Student: How does a small protein grip a site where exposed loop backbone, which needs hydrogen bonds, lies beside a greasy helical patch bearing an arginine? That is the problem posed by this STAS domain-containing protein from Blastococcus.

The target sequence is: MPGADATALSVEVRRDGDRPVVAASGELDVLGRELLDAVLSHVRETHSGVVAVDLSGVSFVDSHGLAPALGADVVLVAASPPVCRLLRLMGLPVPAMR

The starting 93-residue minibinder is: SEEERLEKLRRIIAREMREFAEIAPKFGKFVAVDRDGEVTIFKNGVPLDSVGGEEAAAEAESLEEEIEDLKRLIRELRKIIKEIRKKMEAERQ

Backbone model:
């Protein structure tokens, strides 16, 4: 059943070299934010540098759920179309591919 | 020019969106974007009217359409922000 991608956020941690990448997929809403915040907090227990966040798998985002990716301690390295649109509406930088 | 008008509207919407994001969660209101690019404003978990072009397609077809979509979104955000501010003032009295 594909309901997990449509209704709930999945978060995984992977590595890009020495840097942790927190990758989220699914719906980044109030509940998804709670999970994303928890995972970011966990990663920061063992990593003191900037943590990368990958939102390229996010299919739904709201203004409350986006907040953890906007923190000074993270860098947003990828974003799905709905995340990009919300960032543009808020006047914030959108990850770009060069 | 229409490019200058669009840029002005983008600055206005960014200001309204940031204000909304700061004060609205306390009152259960937020802006969401779905996989089709549709922008929806939620009030206490109930979607309000779509403001981001679902009736006009997921993406604006011209600068004129984008300008009208942004004007509509700005108007809706201002209504909600005003409503929230009135509730906050009433709670102080």
């Amino acid at each position: 059943m594909p309901g997990a991608d449509a209704t709930a956020l999945s978060v995984e941690v992977r590595r890009d070299g020495d840097r942790p990448v927190v990758a989220a997929s699914g719906e980044l809403d109030v509940l998804g934010r709670e999970l994303l915040d928890a995972v970011l907090s966990h990663v920061r227990e063992t990593h003191s540098g900037v943590v990368a966040v990958d939102l390229s798998g996010v299919s739904f985002v709201d203004s409350h759920g986006l907040a953890p990716a906007l923190g000074a301690d993270v860098v947003l390295v990828a974003a799905s179309p709905p995340v990009c649109r919300l960032l543009r509406l808020m006047g914030l930088p959108v990850p770009a591919m060069r | 020019s229409e490019e200058e008008r669009l840029e002005k509207l983008r600055r206005i919407i960014a200001r309204e969106m940031r204000e909304f994001a700061e004060i609205a969660p306390k009152f259960g209101k937020f802006v969401a974007v779905d996989r089709d690019g549709e922008v929806t404003i939620f009030k206490n978990g109930v979607p309000l009217d779509s403001v981001g072009g679902e009736e006009a397609a997921a993406e604006a077809e011209s600068l004129e359409e984008e300008i009208e979509d942004l004007k509509r979104l700005i108007r809706e955000l201002r209504k909600i922000i005003k409503e929230i501010r009135k509730k906050m003032e009433a709670e102080r009295q």

Tutor: Any polar group buried there needs a partner to replace the water it loses. The structures and outcomes we discuss are all computed, not measured. At the start, the binder's first strand runs along target loop residues S59 to S63, while binder M17, V33 and V39 meet the target helix that carries R85, L86, L89 and M90. Each mutant alters the binder and is compared with the best design so far.

Student: Is the predicted effect of D34S with L70A on affinity positive, negative, or null?

Tutor: Strongly negative. Binder D34 only grazes target S59, F60 and P82, and binder L70 only grazes target L89, yet the mutant has no reliable placement. Shortening a helix leucine may loosen the binder's own core, though the two substitutions cannot be separated here.

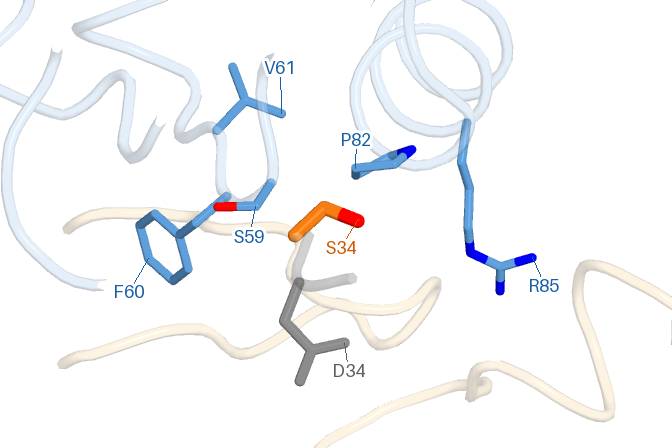
D34S laid onto the earlier design's pose near target S59, F60 and P82, with the old side chain gray, the new one orange and target residues blue. These views use one predicted model apiece and draw its polar contacts as dashes; some don't hold up in repeat predictions, and the text doesn't count them.

Student: Is A32G predicted to bind more strongly or more weakly?

Tutor: More strongly, so it becomes the best design so far. The alanine, in the first strand, rests against target F60 and D62, whereas glycine merely brushes that stretch. Perhaps removing the methyl group lets the strand settle more comfortably against the loop.

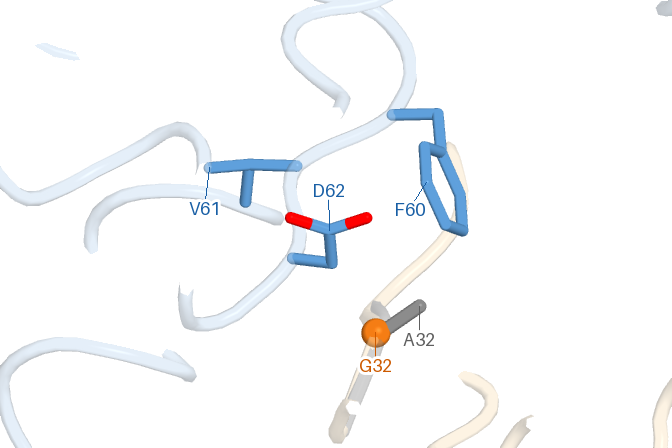
A32G beside target F60, V61 and D62.

Student: How is modelled binding affected by V33W with R35V?

Tutor: Very negatively, and no trustworthy complex emerges. Before the change, binder V33 and R35 make backbone hydrogen bonds with target V61 and S59, respectively, and the valine nestles among target P82, R85 and L86. Tryptophan may be too bulky for that space.

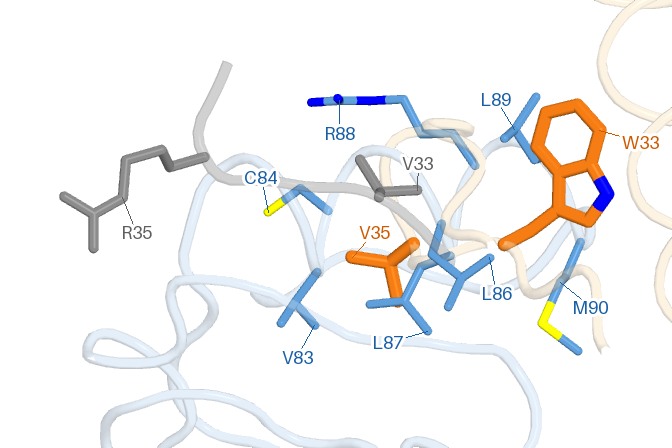
V33W and R35V laid onto the earlier design's pose, with target residues including L86, L89 and M90.

Student: What sign does the predicted effect of I13V with F20T take?

Tutor: Negative, and it is large. Both sit in the first helix. Valine actually meets target L89 more fully than isoleucine does, while threonine loses the phenylalanine's faint touch on target S63. That hardly explains the drop; losing a large aromatic may weaken the binder's fold.

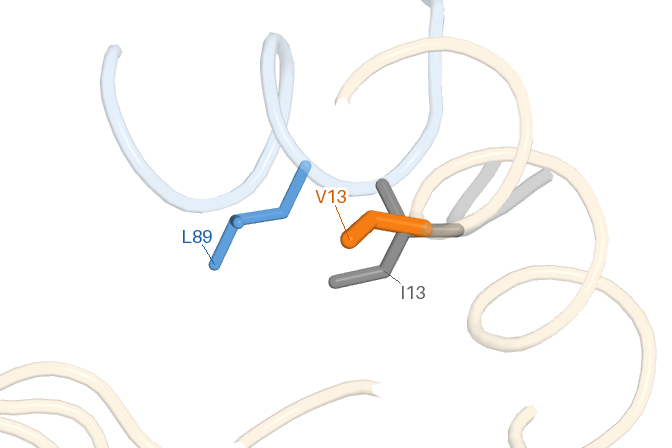
I13V beside target L89.

Student: Stronger or weaker predicted binding for A14R with A56L?

Tutor: Much weaker. Binder A14, in the first helix, lies against target M90, and A56, in the second, skims target R85. With both enlarged, the binder's position becomes uncertain. Crowding is plausible at either place.

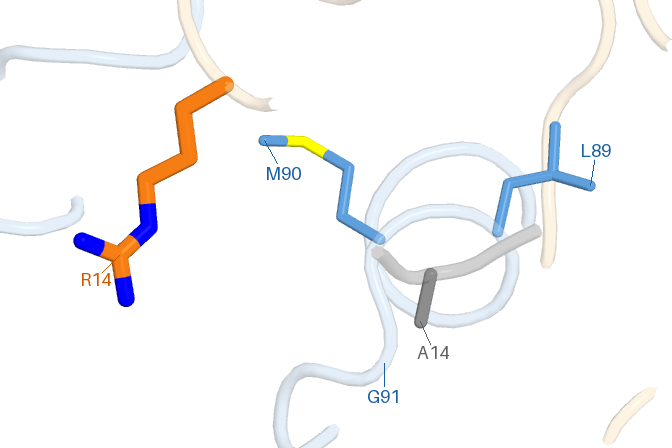
A14R laid onto the earlier design's pose near target L89, M90 and G91.

Student: How do G32A and E54P affect computed binding?

Tutor: Negatively. Alanine restores the closer contact with target F60 and D62, returning to the less favored version of the strand. Binder position 54 stays clear of the target, but proline can disturb the second helix, so both may contribute.

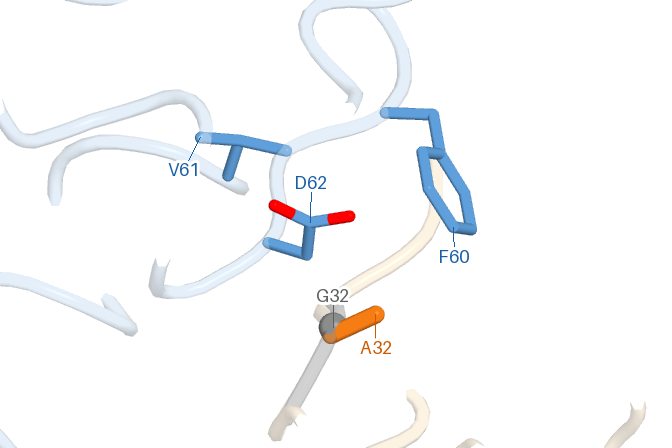
G32A beside target F60, V61 and D62.

Student: Is the predicted effect of K29Y, F30Y and E59G positive, negative, or null?

Tutor: Positive, and all three carry forward. Binder F30, in the first strand, contacts target V30, D62 and H64; the tyrosine keeps only D62 in this model. Binder positions 29 and 59 make no lasting target contact either way, and binder R18 loses a hydrogen bond to the backbone of target M90. The contacts don't account for the gain.

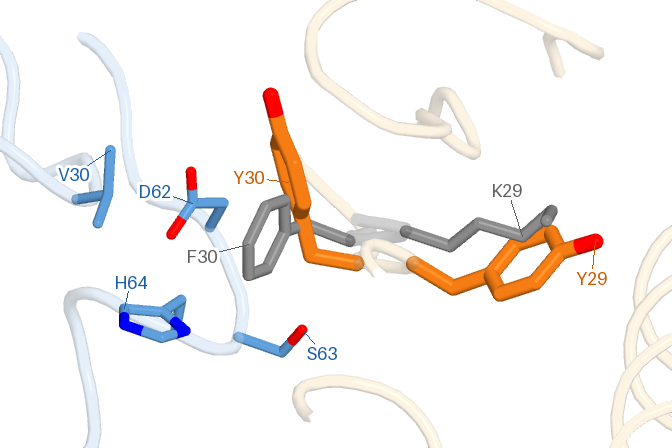
F30Y and K29Y, with target V30, D62, S63 and H64.

Student: Should A14K with P25L bind more strongly or more weakly in the model?

Tutor: More weakly. Light touches become fuller contacts: the lysine with target M90 and G91, and the leucine, in a binder loop, with target H64. But lysine brings charge to a nonpolar spot, and removing proline may loosen the loop, either of which could outweigh the added contact.

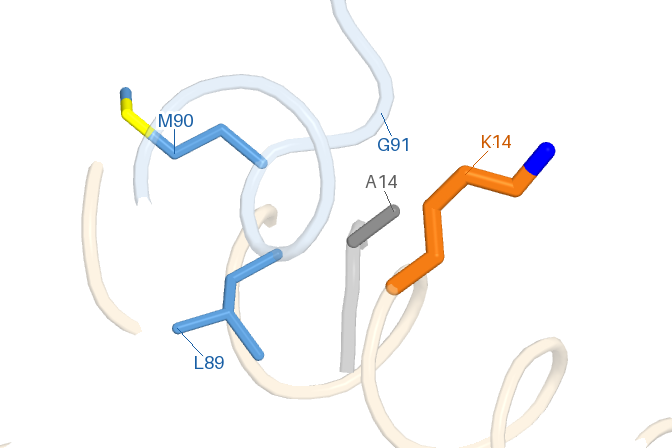
A14K beside target L89, M90 and G91.

Student: What do G37A and V39M do to predicted binding?

Tutor: They reduce it. In the second strand, position 37 keeps its backbone hydrogen bond to target R85, and position 39 still meets target R85 and L89. That arginine even gains a backbone hydrogen bond from binder G53 and a salt bridge with binder E66. The contacts leave the loss unexplained, though methionine is more flexible than valine and may brace the strand less well.

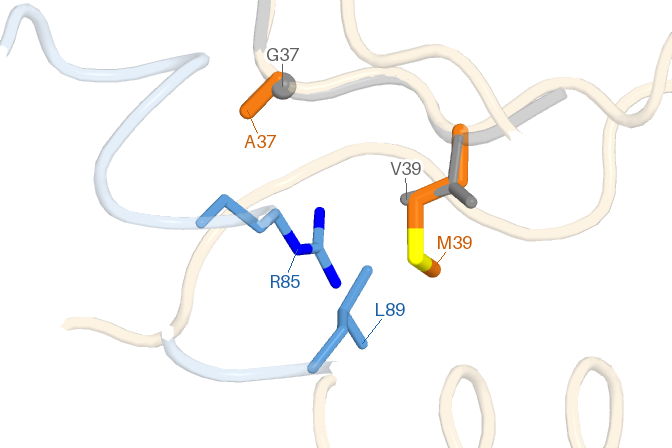
V39M and G37A beside target R85 and L89.

Student: Positive, negative, or null for the predicted effect of R18H, V33I and G52A?

Tutor: About null, so none is kept. Histidine, in the first helix, now touches target M90 and hydrogen-bonds to its backbone. Isoleucine reproduces the valine's contacts, and loop position 52 still just skims target R85. Binder G53 and E66 again engage that arginine, without a net benefit. Position 33 seems to tolerate a slightly larger branched residue.

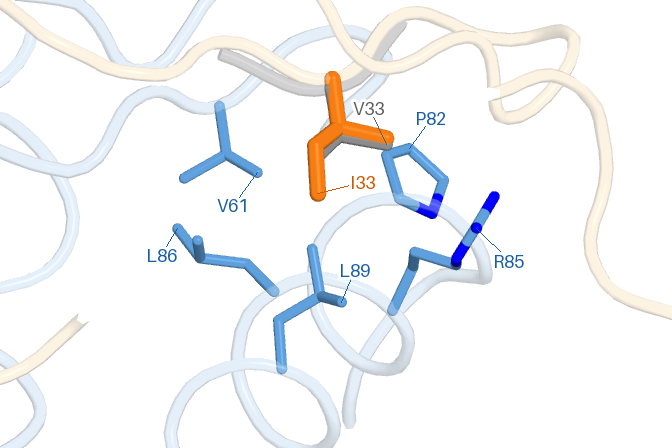
V33I among target V61, P82, R85, L86 and L89.

Student: Is I13M with A21M predicted to be stronger or weaker?

Tutor: Stronger, and this pair joins the best design so far. M13 lies against target L89, which isoleucine scarcely reaches, and M21 extends to target S63, where alanine only brushes target M90. Long, flexible side chains may bridge the gap between the first helix and the target, although neither earns the credit alone.

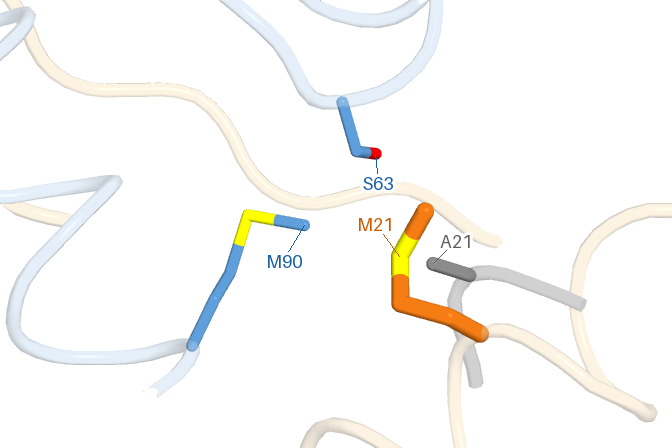
A21M beside target S63 and M90.

Student: How is computed binding affected by E38K with D49L?

Tutor: Positively, and both are kept. These positions, in the second and third strands, have no stable target contact before or after. Removing two acidic groups could ease long-range repulsion, and leucine suits strands better than aspartate, but those are inferences.

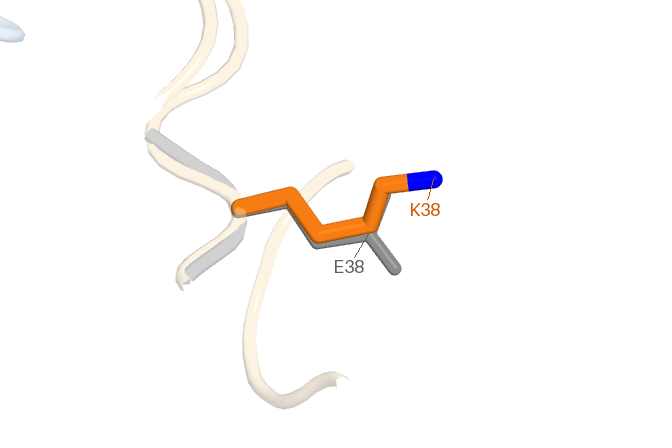
E38K, with no target residue close enough to be drawn.

Student: Is the expected effect of M17V, V33P and E61D positive, negative, or null?

Tutor: Strongly negative. Proline has no amide hydrogen to donate, and position 33 loses its backbone bond to target V61 and its contact with target L86. Binder R35 lets go of target S59, and binder V39 of target R85. V17 holds target L89 but not M90, which binder A14 now contacts, while binder position 61 stays off the interface. Broken strand pairing is the likeliest cause.

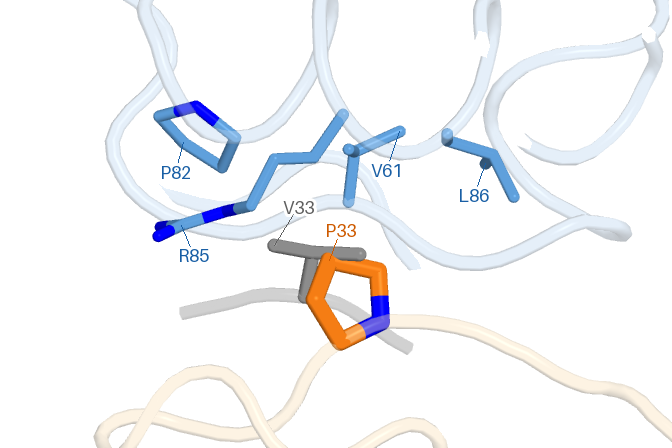
V33P among target V61, P82, R85 and L86.

Student: Stronger or weaker in the model for M13A with D34S?

Tutor: Weaker. Alanine all but loses the methionine's hold on target L89, while serine grazes target S59, F60 and P82 just as aspartate does. The lost nonpolar contact is a reasonable suspect. Since D34S here leaves a definable complex, L70A looks the likelier cause of the earlier collapse.

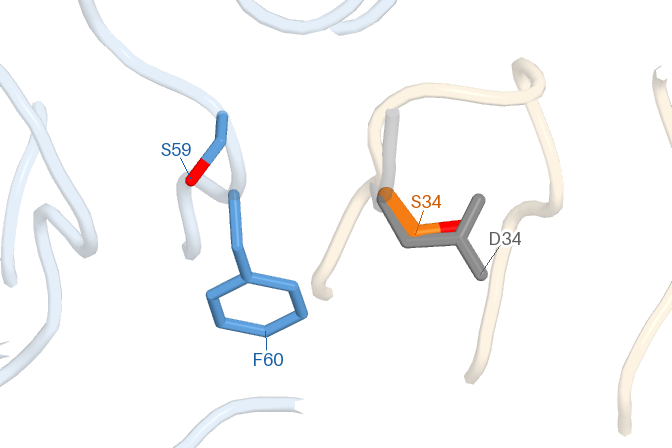
D34S beside target S59 and F60.

Student: How does predicted binding respond to V39N with L70D?

Tutor: It falls sharply. Asparagine hydrogen-bonds to target R85 and aspartate forms a salt bridge with it, but both give up target L89, and binder G37 loses its backbone bond to the arginine. New contacts from binder F42 to target F60 and binder L73 to target L89 don't rescue it. Burying polar groups in place of greasy ones probably costs more than the new bonds repay.

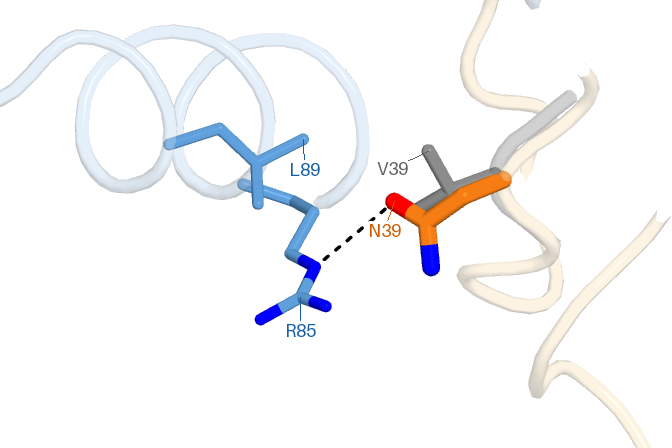
V39N beside target R85 and L89.

Student: Which way does predicted affinity move with R18K, G32A and R35V?

Tutor: Hardly at all, so they are not adopted. Lysine loses a faint touch on target M90, and alanine again presses on target F60 and D62. V35 loses its packing against target S59 but keeps the backbone bond, which points to tryptophan as the problem in the V33W and R35V mutant. Glycine's advantage at 32 may depend on context or be offset here.

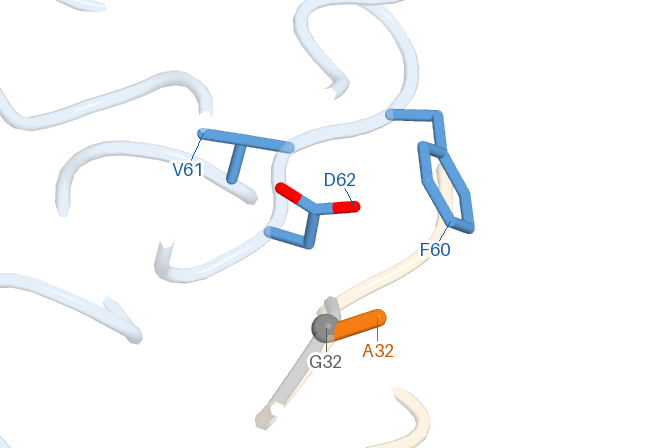
G32A with target F60, V61 and D62.

Student: Is M13L with Y30F computed to be stronger or weaker?

Tutor: Weaker. Leucine still meets target L89. Tyrosine contacts both target D62 and H64 in the best design so far, whereas phenylalanine keeps only H64. The hydroxyl may suit this polar edge, though the leucine's different shape could also matter.

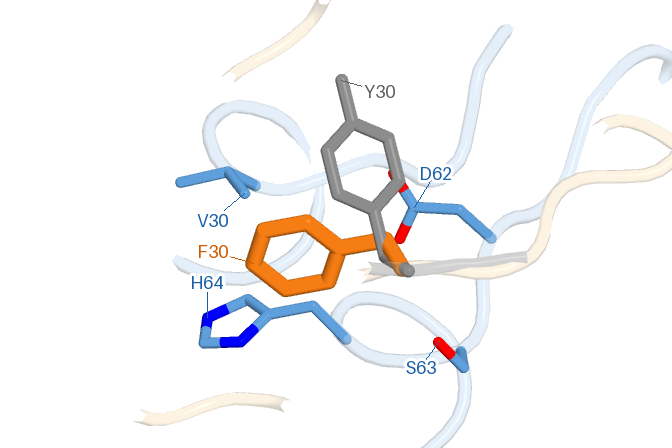
Y30F beside target V30, D62, S63 and H64.

Student: How is modelled binding affected by A14V with G32N?

Tutor: Very negatively. Valine pushes up to target M90 and G91, and asparagine to target F60 and D62. Binder R18 gains a hydrogen bond to the backbone of target G91 and binder D34 meets target F60, while binder R35 loses its packing against target S59. Both substitutions add bulk where space appears scarce.

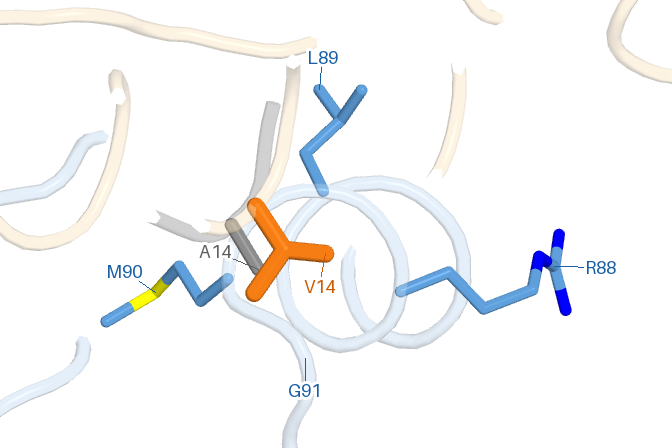
A14V beside target R88, L89, M90 and G91.

Student: Which design comes out best overall?

Tutor: The one carrying I13M, A21M, K29Y, F30Y, A32G, E38K, D49L and E59G. Its predicted binding is far better than the starting design's, and its interface is modelled with confidence.

Its sequence is: SEEERLEKLRRIMAREMREFMEIAPKFGYYVGVDRDGKVTIFKNGVPLLSVGGEEAAAGAESLEEEIEDLKRLIRELRKIIKEIRKKMEAERQ

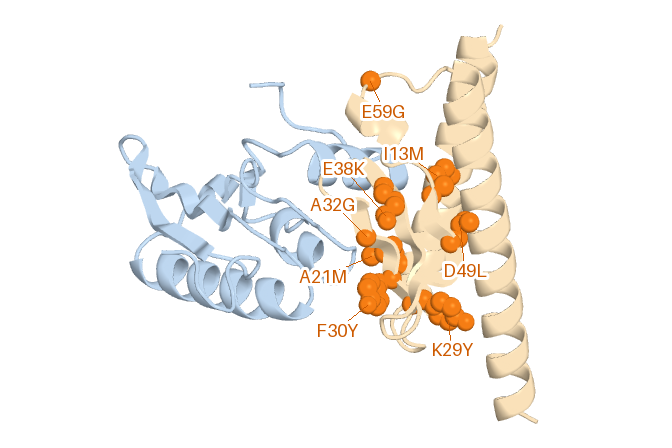
The whole final complex, with the target pale blue, the binder pale orange and the side chains that differ from the start as orange spheres.

Student: So what does this target want from a binder?

Tutor: The predictions favor backbone pairing along its loop: binder V31 with target S63, binder V33 with target V61, and binder R35 with target S59. Binder position 33 suits a modest branched side chain that fits among target P82, R85 and L86. Position 32 does best small, preferably glycine, and tyrosine is favored at 30, beside target D62 and H64.

Over the target's L89 and M90, they favor nonpolar cover from binder M13, M17, M21 and V39, with the backbone of binder G37 holding target R85. They disfavor proline or tryptophan at binder position 33, enlarging A14, making V39 polar, and replacing large hydrophobic residues such as F20 and L70 with small or polar ones, although each of those changes comes with other substitutions. Extra bonds to target R85 bring no predicted gain in any mutant that adds them.